# Recognition of a Stage 0 sporulation protein A homolog by a nanobody

The target was a Stage 0 sporulation protein A homolog from Eubacteriales: MLKRKPVVLLIEDNENVNAANRQLLEREGYTVRIARSIAEAKRHTTGEEKVALLDIDLPDSDGLSFLPELCHLTDAVLVLSGNKEAAAMAVEGGAQGFIGKPYRLDELCRKVRTLVEPENAATAGRTQACQILPAFQQTKR

The starting binder was a nanobody (VHH): DVQLQESGGGLVQAGGSLRLSCAASGSILSFKRLGWWRQAPGKEREFVARIKNLVPRSLADSVKGRFTISIDSAENTLALQMNRLKPEDTAVYYCFAAGDRAYWGQGTQVTVSS

Computed backbone of the complex, before any changes:
């Protein structure tokens, strides 16, 4: 039985960041889709996405408010931000992880792999105690 | 190839109940994520309820205590029991099933009158 490549959604407006991350993740065996805004992500997120990488530093400013919907549509959400204070808000909002900018590419790959692979993710999830926290909804603007 | 068909929508007075069903042409137990979303006129689609990996259930805060999501494996359906309905629950309700692929139903209208 042919298995489809896992789909990773990049929600990021910076073209150079998207090009670098797409190249990296495609080499790791993923199908990569890009949305350059929250509005584009809302229109194009299909529910097939195994991991969404959500850059909350986007210009349309709805990144954290979109997080609960994204967590319900996809298997996992990783939040990216240059603001470390956002890490606690992202986890409380339901994200499975946070990547601070600037980040190392091997860190990105490792975190995505952990969330995509069901058997390894289940084992890692038991040690991570991952959860979705409703407190994120209280930070919605 | 998998088709989802919602049923059970309609017009109901506030305080009333409706039960939505979603029939699947393929095995509903094969999907890792099953759920209900809704969209009111002029609003963005919003999450209502989800079953993930057949065990944990999640409900939107606005429907907790009023709505229940369940699977009837014998009938191969996903159900949404909606109690104590409010006018703000008025929307088109969509069934959602995802694994390697994702499928959405065409929707069923729920209208709650004052």

The site combined helical residues of the target (K42, E69, C71, H72 and L73) with loop residues (R4, T46 to K50, T74 and D75). It offered mixed charges, exposed backbone and some nonpolar surface. At the outset, the nanobody's framework residues W37, F47 and W104 lay against the helix bearing H72 and L73, its R45 formed a salt bridge with target E69, and its three CDR loops reached the neighbouring surface. Numbering is sequential along each chain and follows no antibody scheme.

Structures and outcomes were computed rather than measured, each change being judged by its predicted effect on the interface. Every step altered the incumbent, meaning the best design so far, and was compared with it.

## Step 1: K32I + F96T

K32I + F96T ranked worse than the starting design. In CDR1, K32 had sat near the like charge of target K50, while F96 in CDR3 had rested on target G47 and L73. Isoleucine removed a possible repulsion, but threonine gave up a broad nonpolar face. The variant could not be placed confidently on the target, so its contacts were unknown.

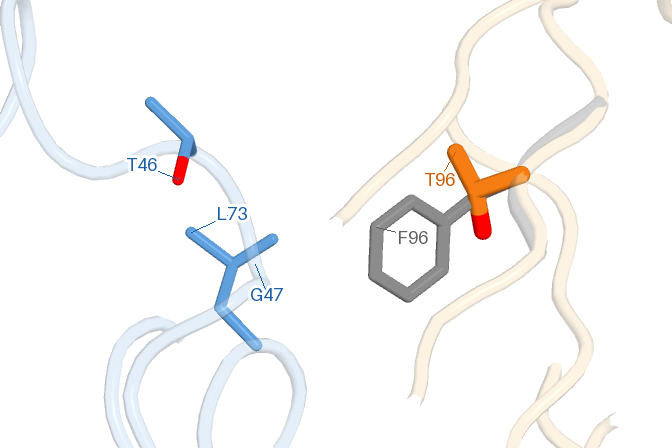
F96T overlaid on the earlier pose, with the old side chain gray, the new one orange, and target T46, G47 and L73 blue. In every panel, a dashed line is a polar contact in that particular model; some don't hold up in repeat predictions, and the text doesn't count them.

## Step 2: R57T + A102G

Predicted affinity decreased with R57T + A102G. R57 in CDR2 had made no lasting contact, whereas A102 in CDR3 had lain against target G47 and E48. The pair removed a positive charge and a methyl group, and no reliable binding geometry emerged to show which mattered.

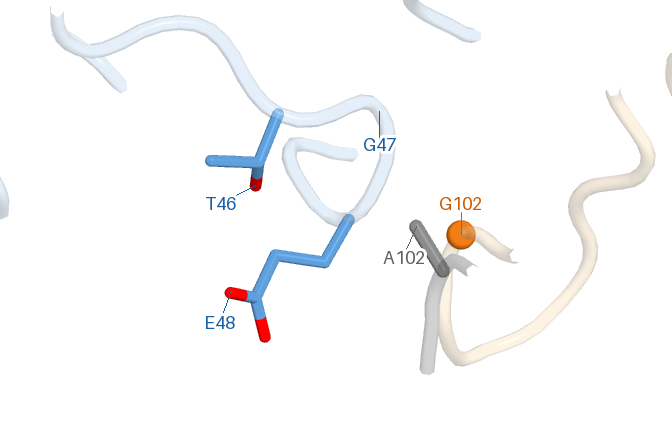
A102G beside target T46, G47 and E48.

## Step 3: R50I + A102V

R50I + A102V was predicted to weaken binding. The binder's R50, in CDR2, had donated a hydrogen bond to the backbone of target C71, which an isoleucine side chain cannot do. Valine may also have crowded target G47 and E48, although the variant's placement was uncertain.

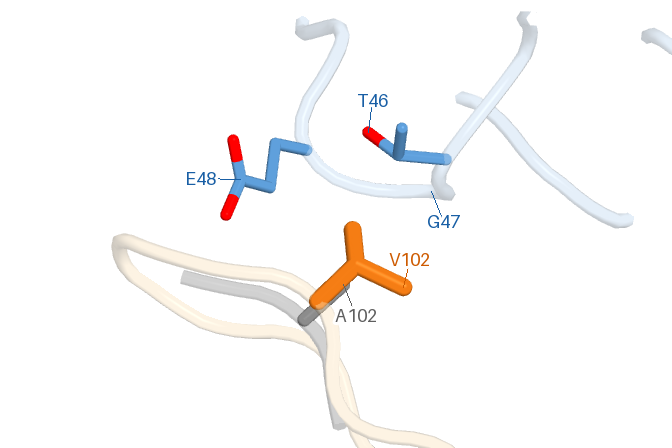
A102V overlaid on the earlier pose, near target T46, G47 and E48.

## Step 4: K32M + R50T + A102N

The combination K32M + R50T + A102N ranked worse. Methionine removed the charge near target K50, threonine was probably too short to reach target C71, and asparagine added polar bulk where alanine had met the target loop. No dependable complex was obtained, and the three effects could not be separated.

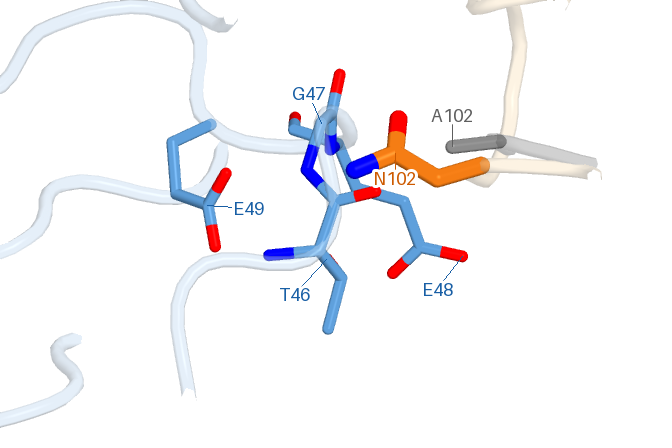
A102N overlaid on the earlier pose, alongside target T46 to E49.

## Step 5: K32M + R33T + D100L

With K32M + R33T + D100L, predicted affinity decreased. R33 in CDR1 had tied two parts of the target together, hydrogen bonding to the backbones of G47 and L73, lying against T74 and D75, and forming a salt bridge with D75. D100 in CDR3 had only grazed target R4, E48 and K50. Losing the arginine was a plausible reason why the variant found no clear position.

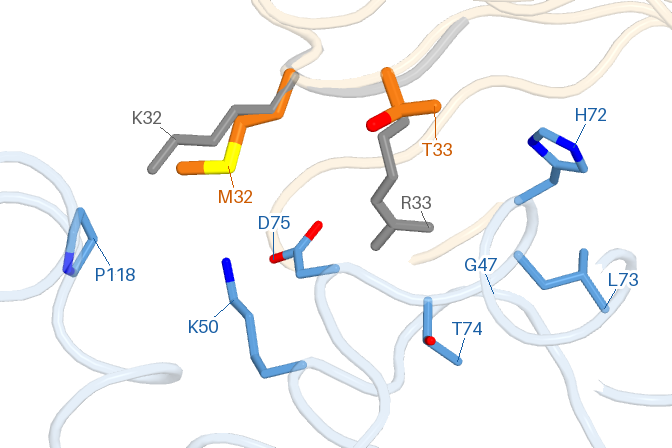
R33T and K32M overlaid on the earlier pose, near target G47, K50, L73 and D75.

## Step 6: K32W + R101I

K32W + R101I ranked worse. Both changes removed a positive charge from beside another, since K32 had been near target K50 and R101 in CDR3 had leaned on target R4. The new contacts were unresolved, but trading these apparent repulsions for hydrophobic side chains was evidently not enough.

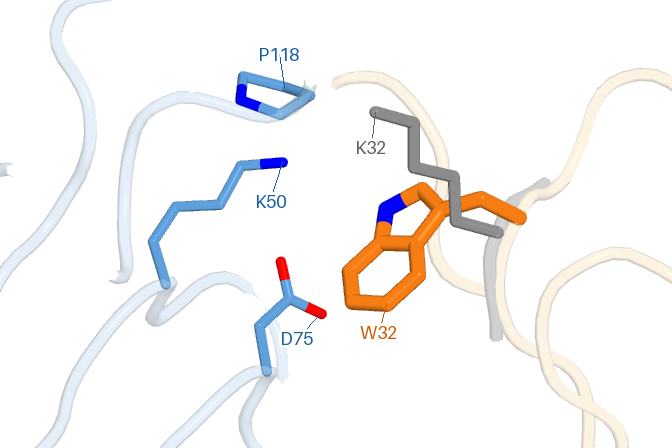
K32W overlaid on the earlier pose, with target K50, D75 and P118.

## Step 7: K32W + R50L + D100Y

K32W + R50L + D100Y was predicted to weaken binding, leaving the starting design as the incumbent. Leucine could not keep the hydrogen bond to target C71, and two aromatic rings replaced charged groups beside a polar part of the target. Either could have hurt, and the modelled complex was too uncertain to decide.

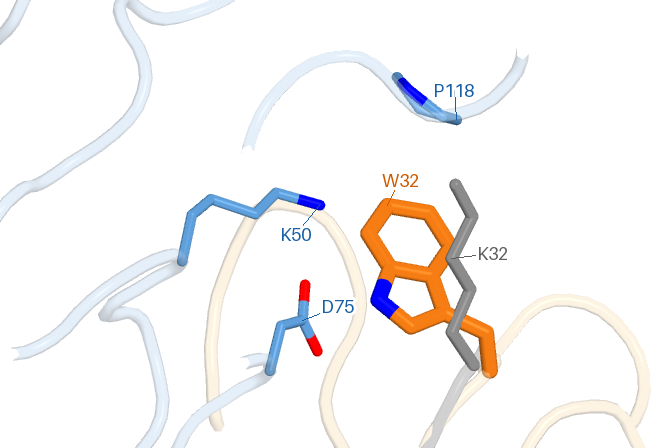
K32W superimposed on the earlier pose, beside target K50, D75 and P118.

## Step 8: K32R + R50K + A102G

K32R + R50K + A102G ranked better and became the incumbent. R32 remained near target K50, but unlike the lysine it hydrogen bonded to the backbone of target E48 and lay against D75 in a salt bridge. Arginine's branched guanidinium group can serve several acceptors at once, which may have outweighed the nearby positive charge.

The binder's new K50 hydrogen bonded to target H72 in place of C71. G102 made a backbone hydrogen bond to target E48, perhaps helped by glycine's flexibility, while the binder's F96 lost its contact with target L73. No change could be credited alone, and A102G had also appeared in the poorer variant of step 2.

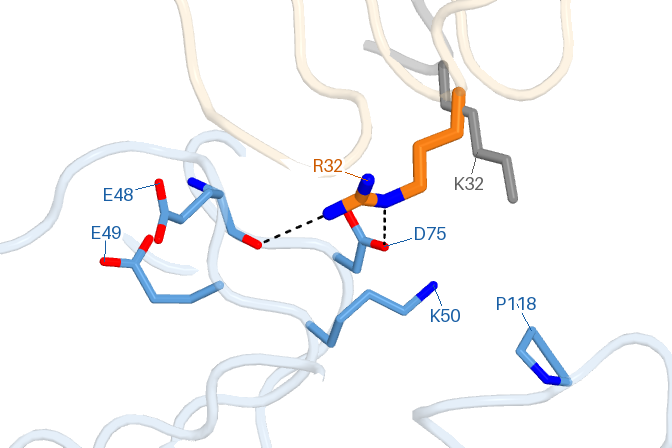
K32R among target E48, E49, K50 and D75.

## Step 9: R32H + R33L

Predicted affinity decreased sharply with R32H + R33L. Both arginines had formed salt bridges with target D75 and hydrogen bonds to target backbone. Histidine is shorter and mostly neutral, and leucine's side chain has no donors, so the network probably collapsed. No convincing arrangement replaced it.

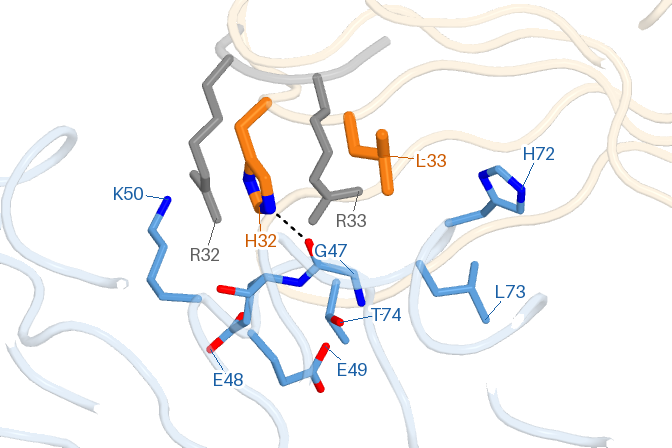
R33L and R32H near target G47, E48, K50 and L73.

## Step 10: R101K

The single change R101K ranked worse. Lysine rested against target R4 as arginine had, with the same pairing of like charges. The contacts did not explain the difference.

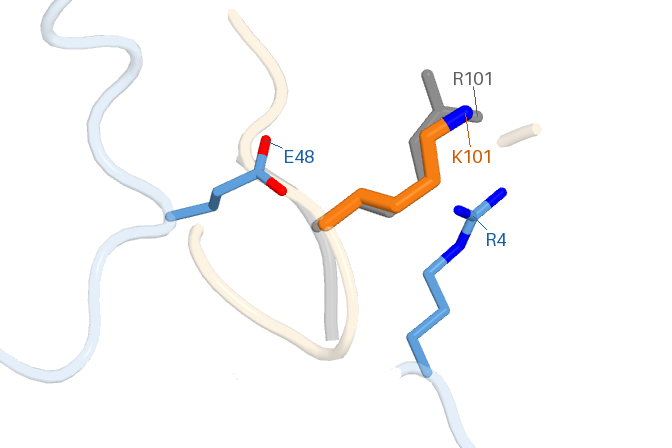
R101K beside target R4 and E48.

## Step 11: F96I + D100N

F96I + D100N ranked far worse. In the incumbent, F96 had touched target G47 and D100 had lain against target R4. Asparagine removed a negative charge beside that arginine, and isoleucine put a branch close to the CDR3 backbone. The variant had no well-defined placement, and either change could have been responsible.

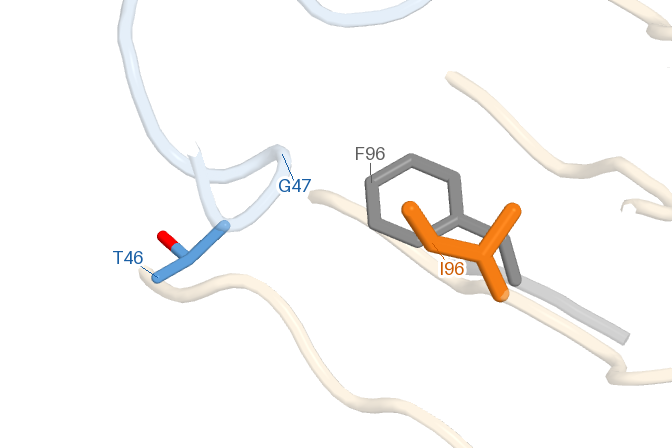
F96I next to target T46 and G47.

## Step 12: R33S + D100E

R33S + D100E was predicted to weaken binding greatly. Glutamate kept the charge near target R4 on a longer side chain, but serine had neither the reach nor the charge to link target G47, L73 and D75. The loss of R33 seemed the likelier cause, though the new contacts could not be established.

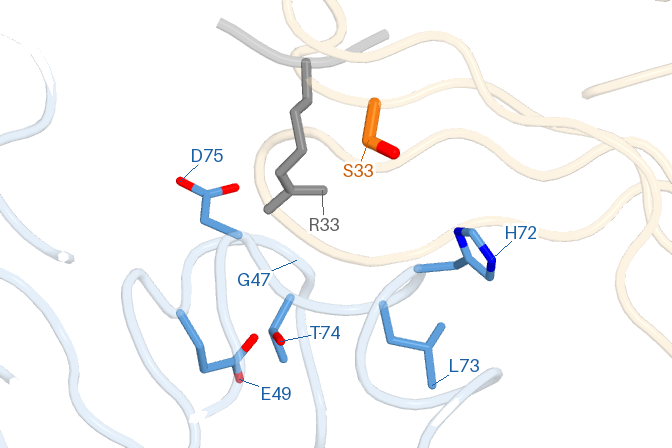
R33S with target G47, L73, T74 and D75.

## Step 13: R32M + R33Y + R101N

R32M + R33Y + R101N brought a large decrease in predicted affinity. Methionine and tyrosine preserved bulk in CDR1 but offered target D75 no countercharge, while asparagine shortened the side chain facing target R4. The complex was poorly defined, consistent with size alone being no substitute for the CDR1 arginines.

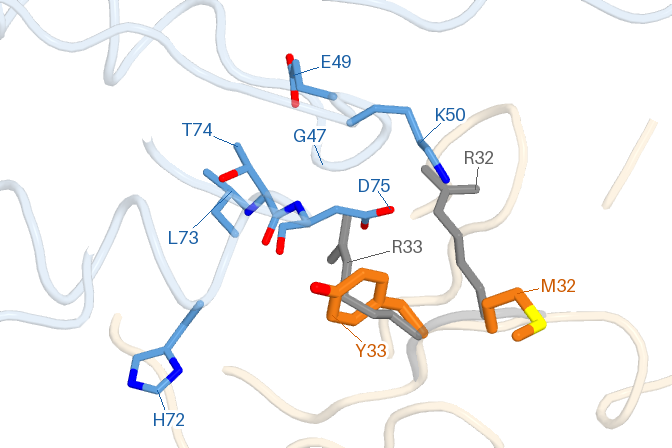
R33Y and R32M overlaid on the earlier pose, near target G47, K50, L73 and D75.

## Step 14: R32H + R33E + S58T

The variant R32H + R33E + S58T ranked far worse. Besides removing both salt-bridging arginines, it introduced an acid at a position that had faced target D75, where repulsion would be expected. S58 in CDR2 had only brushed target H72 and probably mattered less. The binder's position could no longer be assigned with confidence.

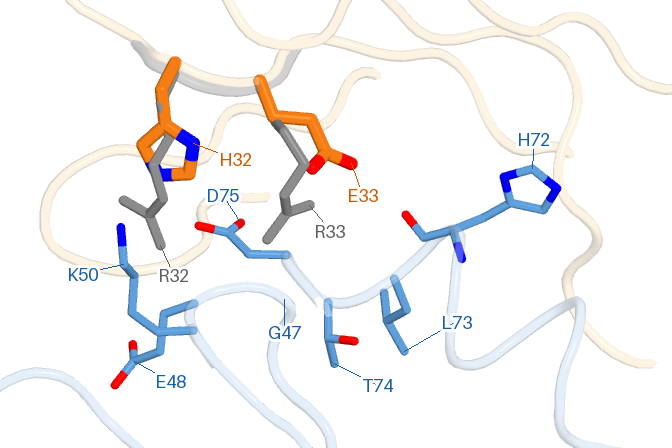
R33E and R32H overlaid on the earlier pose, among target G47, E48, L73 and D75.

## Step 15: R32I + S58M + D100E

Predicted affinity decreased steeply with R32I + S58M + D100E. R33 was retained, but isoleucine could not reproduce the bonds from R32 to target E48 and D75, and no trustworthy geometry was found. This suggested that R32 mattered in its own right, although the longer side chains near target H72 and R4 may have contributed.

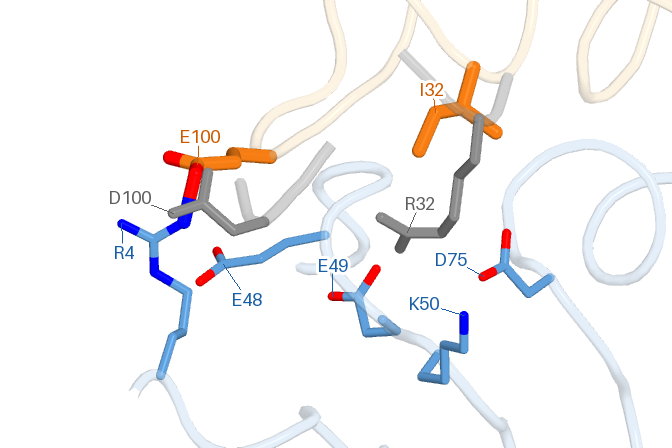
R32I and D100E with target R4, E48, K50 and D75.

## Step 16: K52H + R101G

K52H + R101G was predicted to strengthen binding, and both changes were carried forward. In CDR2, K52 had hydrogen bonded to the backbone of target D75, whereas histidine rested against that residue. Glycine at 101 left only glancing contact with target R4 and E48.

Removing a positive charge beside R4 may have helped, as may greater freedom in CDR3. The pair was not separated, however, and neutral residues at 101 had also appeared in the poorer combinations of steps 6 and 13.

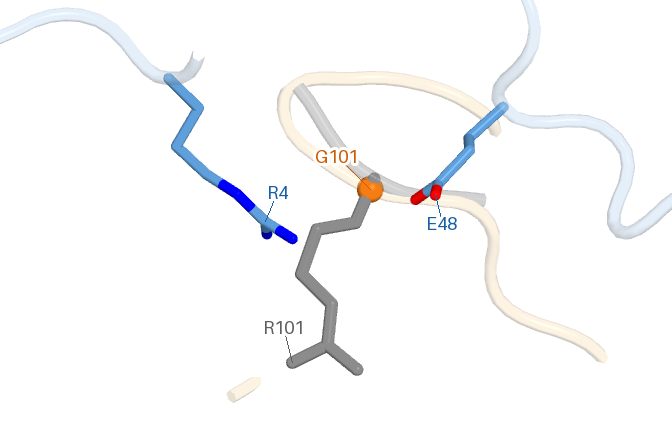
R101G near target R4 and E48.

## Step 17: F96L

F96L ranked better and joined the incumbent. Phenylalanine had lain against target G47, whereas leucine only skimmed T46 and G47, so added contact did not explain the gain. A smaller nonpolar side chain may have let neighbouring residues settle more comfortably. Threonine and isoleucine, which branch nearer the backbone, had fared poorly here, but each alongside another change.

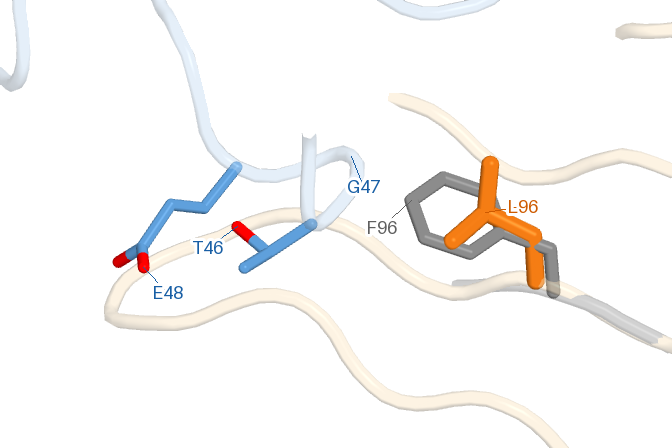
F96L beside target T46, G47 and E48.

## Step 18: H52S + G101R

With H52S + G101R, predicted affinity decreased and the incumbent stood. Serine lost the histidine's contact with target D75, and arginine again pressed its charge against target R4. Elsewhere, binder E44 gained packing against target K42 and G102 regained a backbone hydrogen bond to target E48, but these apparently did not compensate.

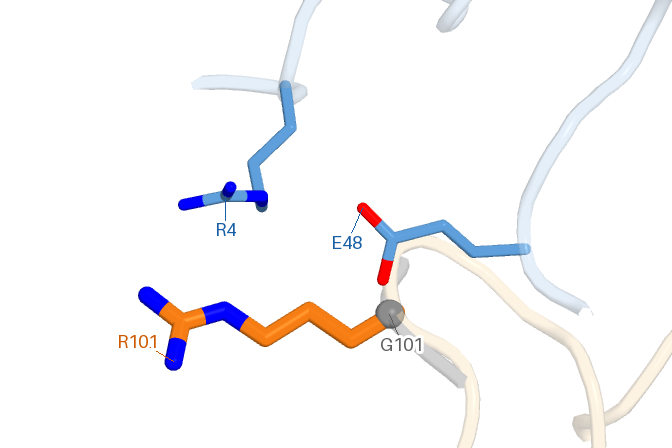
G101R alongside target R4 and E48.

## The design carrying K32R + R50K + K52H + F96L + R101G + A102G

The best design came from step 17 and ranked far better than the start, with a confidently predicted interface. Its sequence was: DVQLQESGGGLVQAGGSLRLSCAASGSILSFRRLGWWRQAPGKEREFVAKIHNLVPRSLADSVKGRFTISIDSAENTLALQMNRLKPEDTAVYYCLAAGDGGYWGQGTQVTVSS

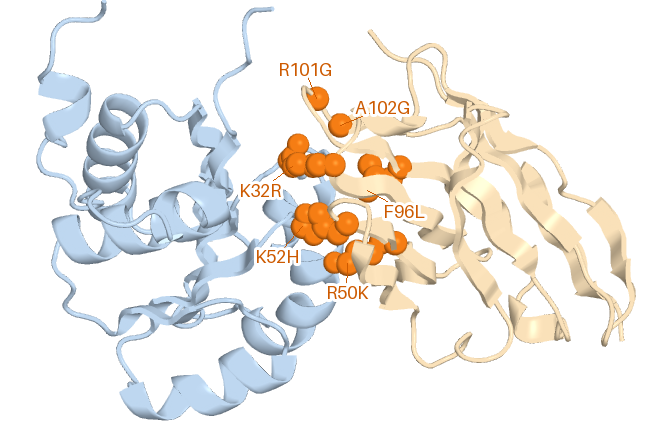
The whole final complex, with the target pale blue, the binder pale orange and side chains that differ from the start as orange spheres.

## What the target favored

The predictions favored arginines at binder positions 32 and 33. Both formed salt bridges with target D75, and between them they hydrogen bonded to the backbones of E48, G47 and L73. Once the pair was in place, every variant lacking either ranked far worse, though none carried just one change.

In the final model, the framework aromatics W37, F47 and W104 covered target E69, H72 and L73, with W104 also bonding to the backbone of T46, and binder E44 paired with target K42. These positions were never varied. Binder position 50 appeared to suit a long hydrogen bond donor, its lysine reaching target C71 and H72. H52 rested on target D75, while D100 lay against target R4 and bonded to it through the binder's backbone.

In CDR3, the predictions preferred leucine to phenylalanine at 96, the only gain traced to a single change, and favored combinations with glycine at 101 and 102. They disfavored combinations that put neutral or acidic residues at 32 or 33, shortened the donor at 50 or made it nonpolar, replaced D100, enlarged 102, or returned a positive charge to 101 beside target R4.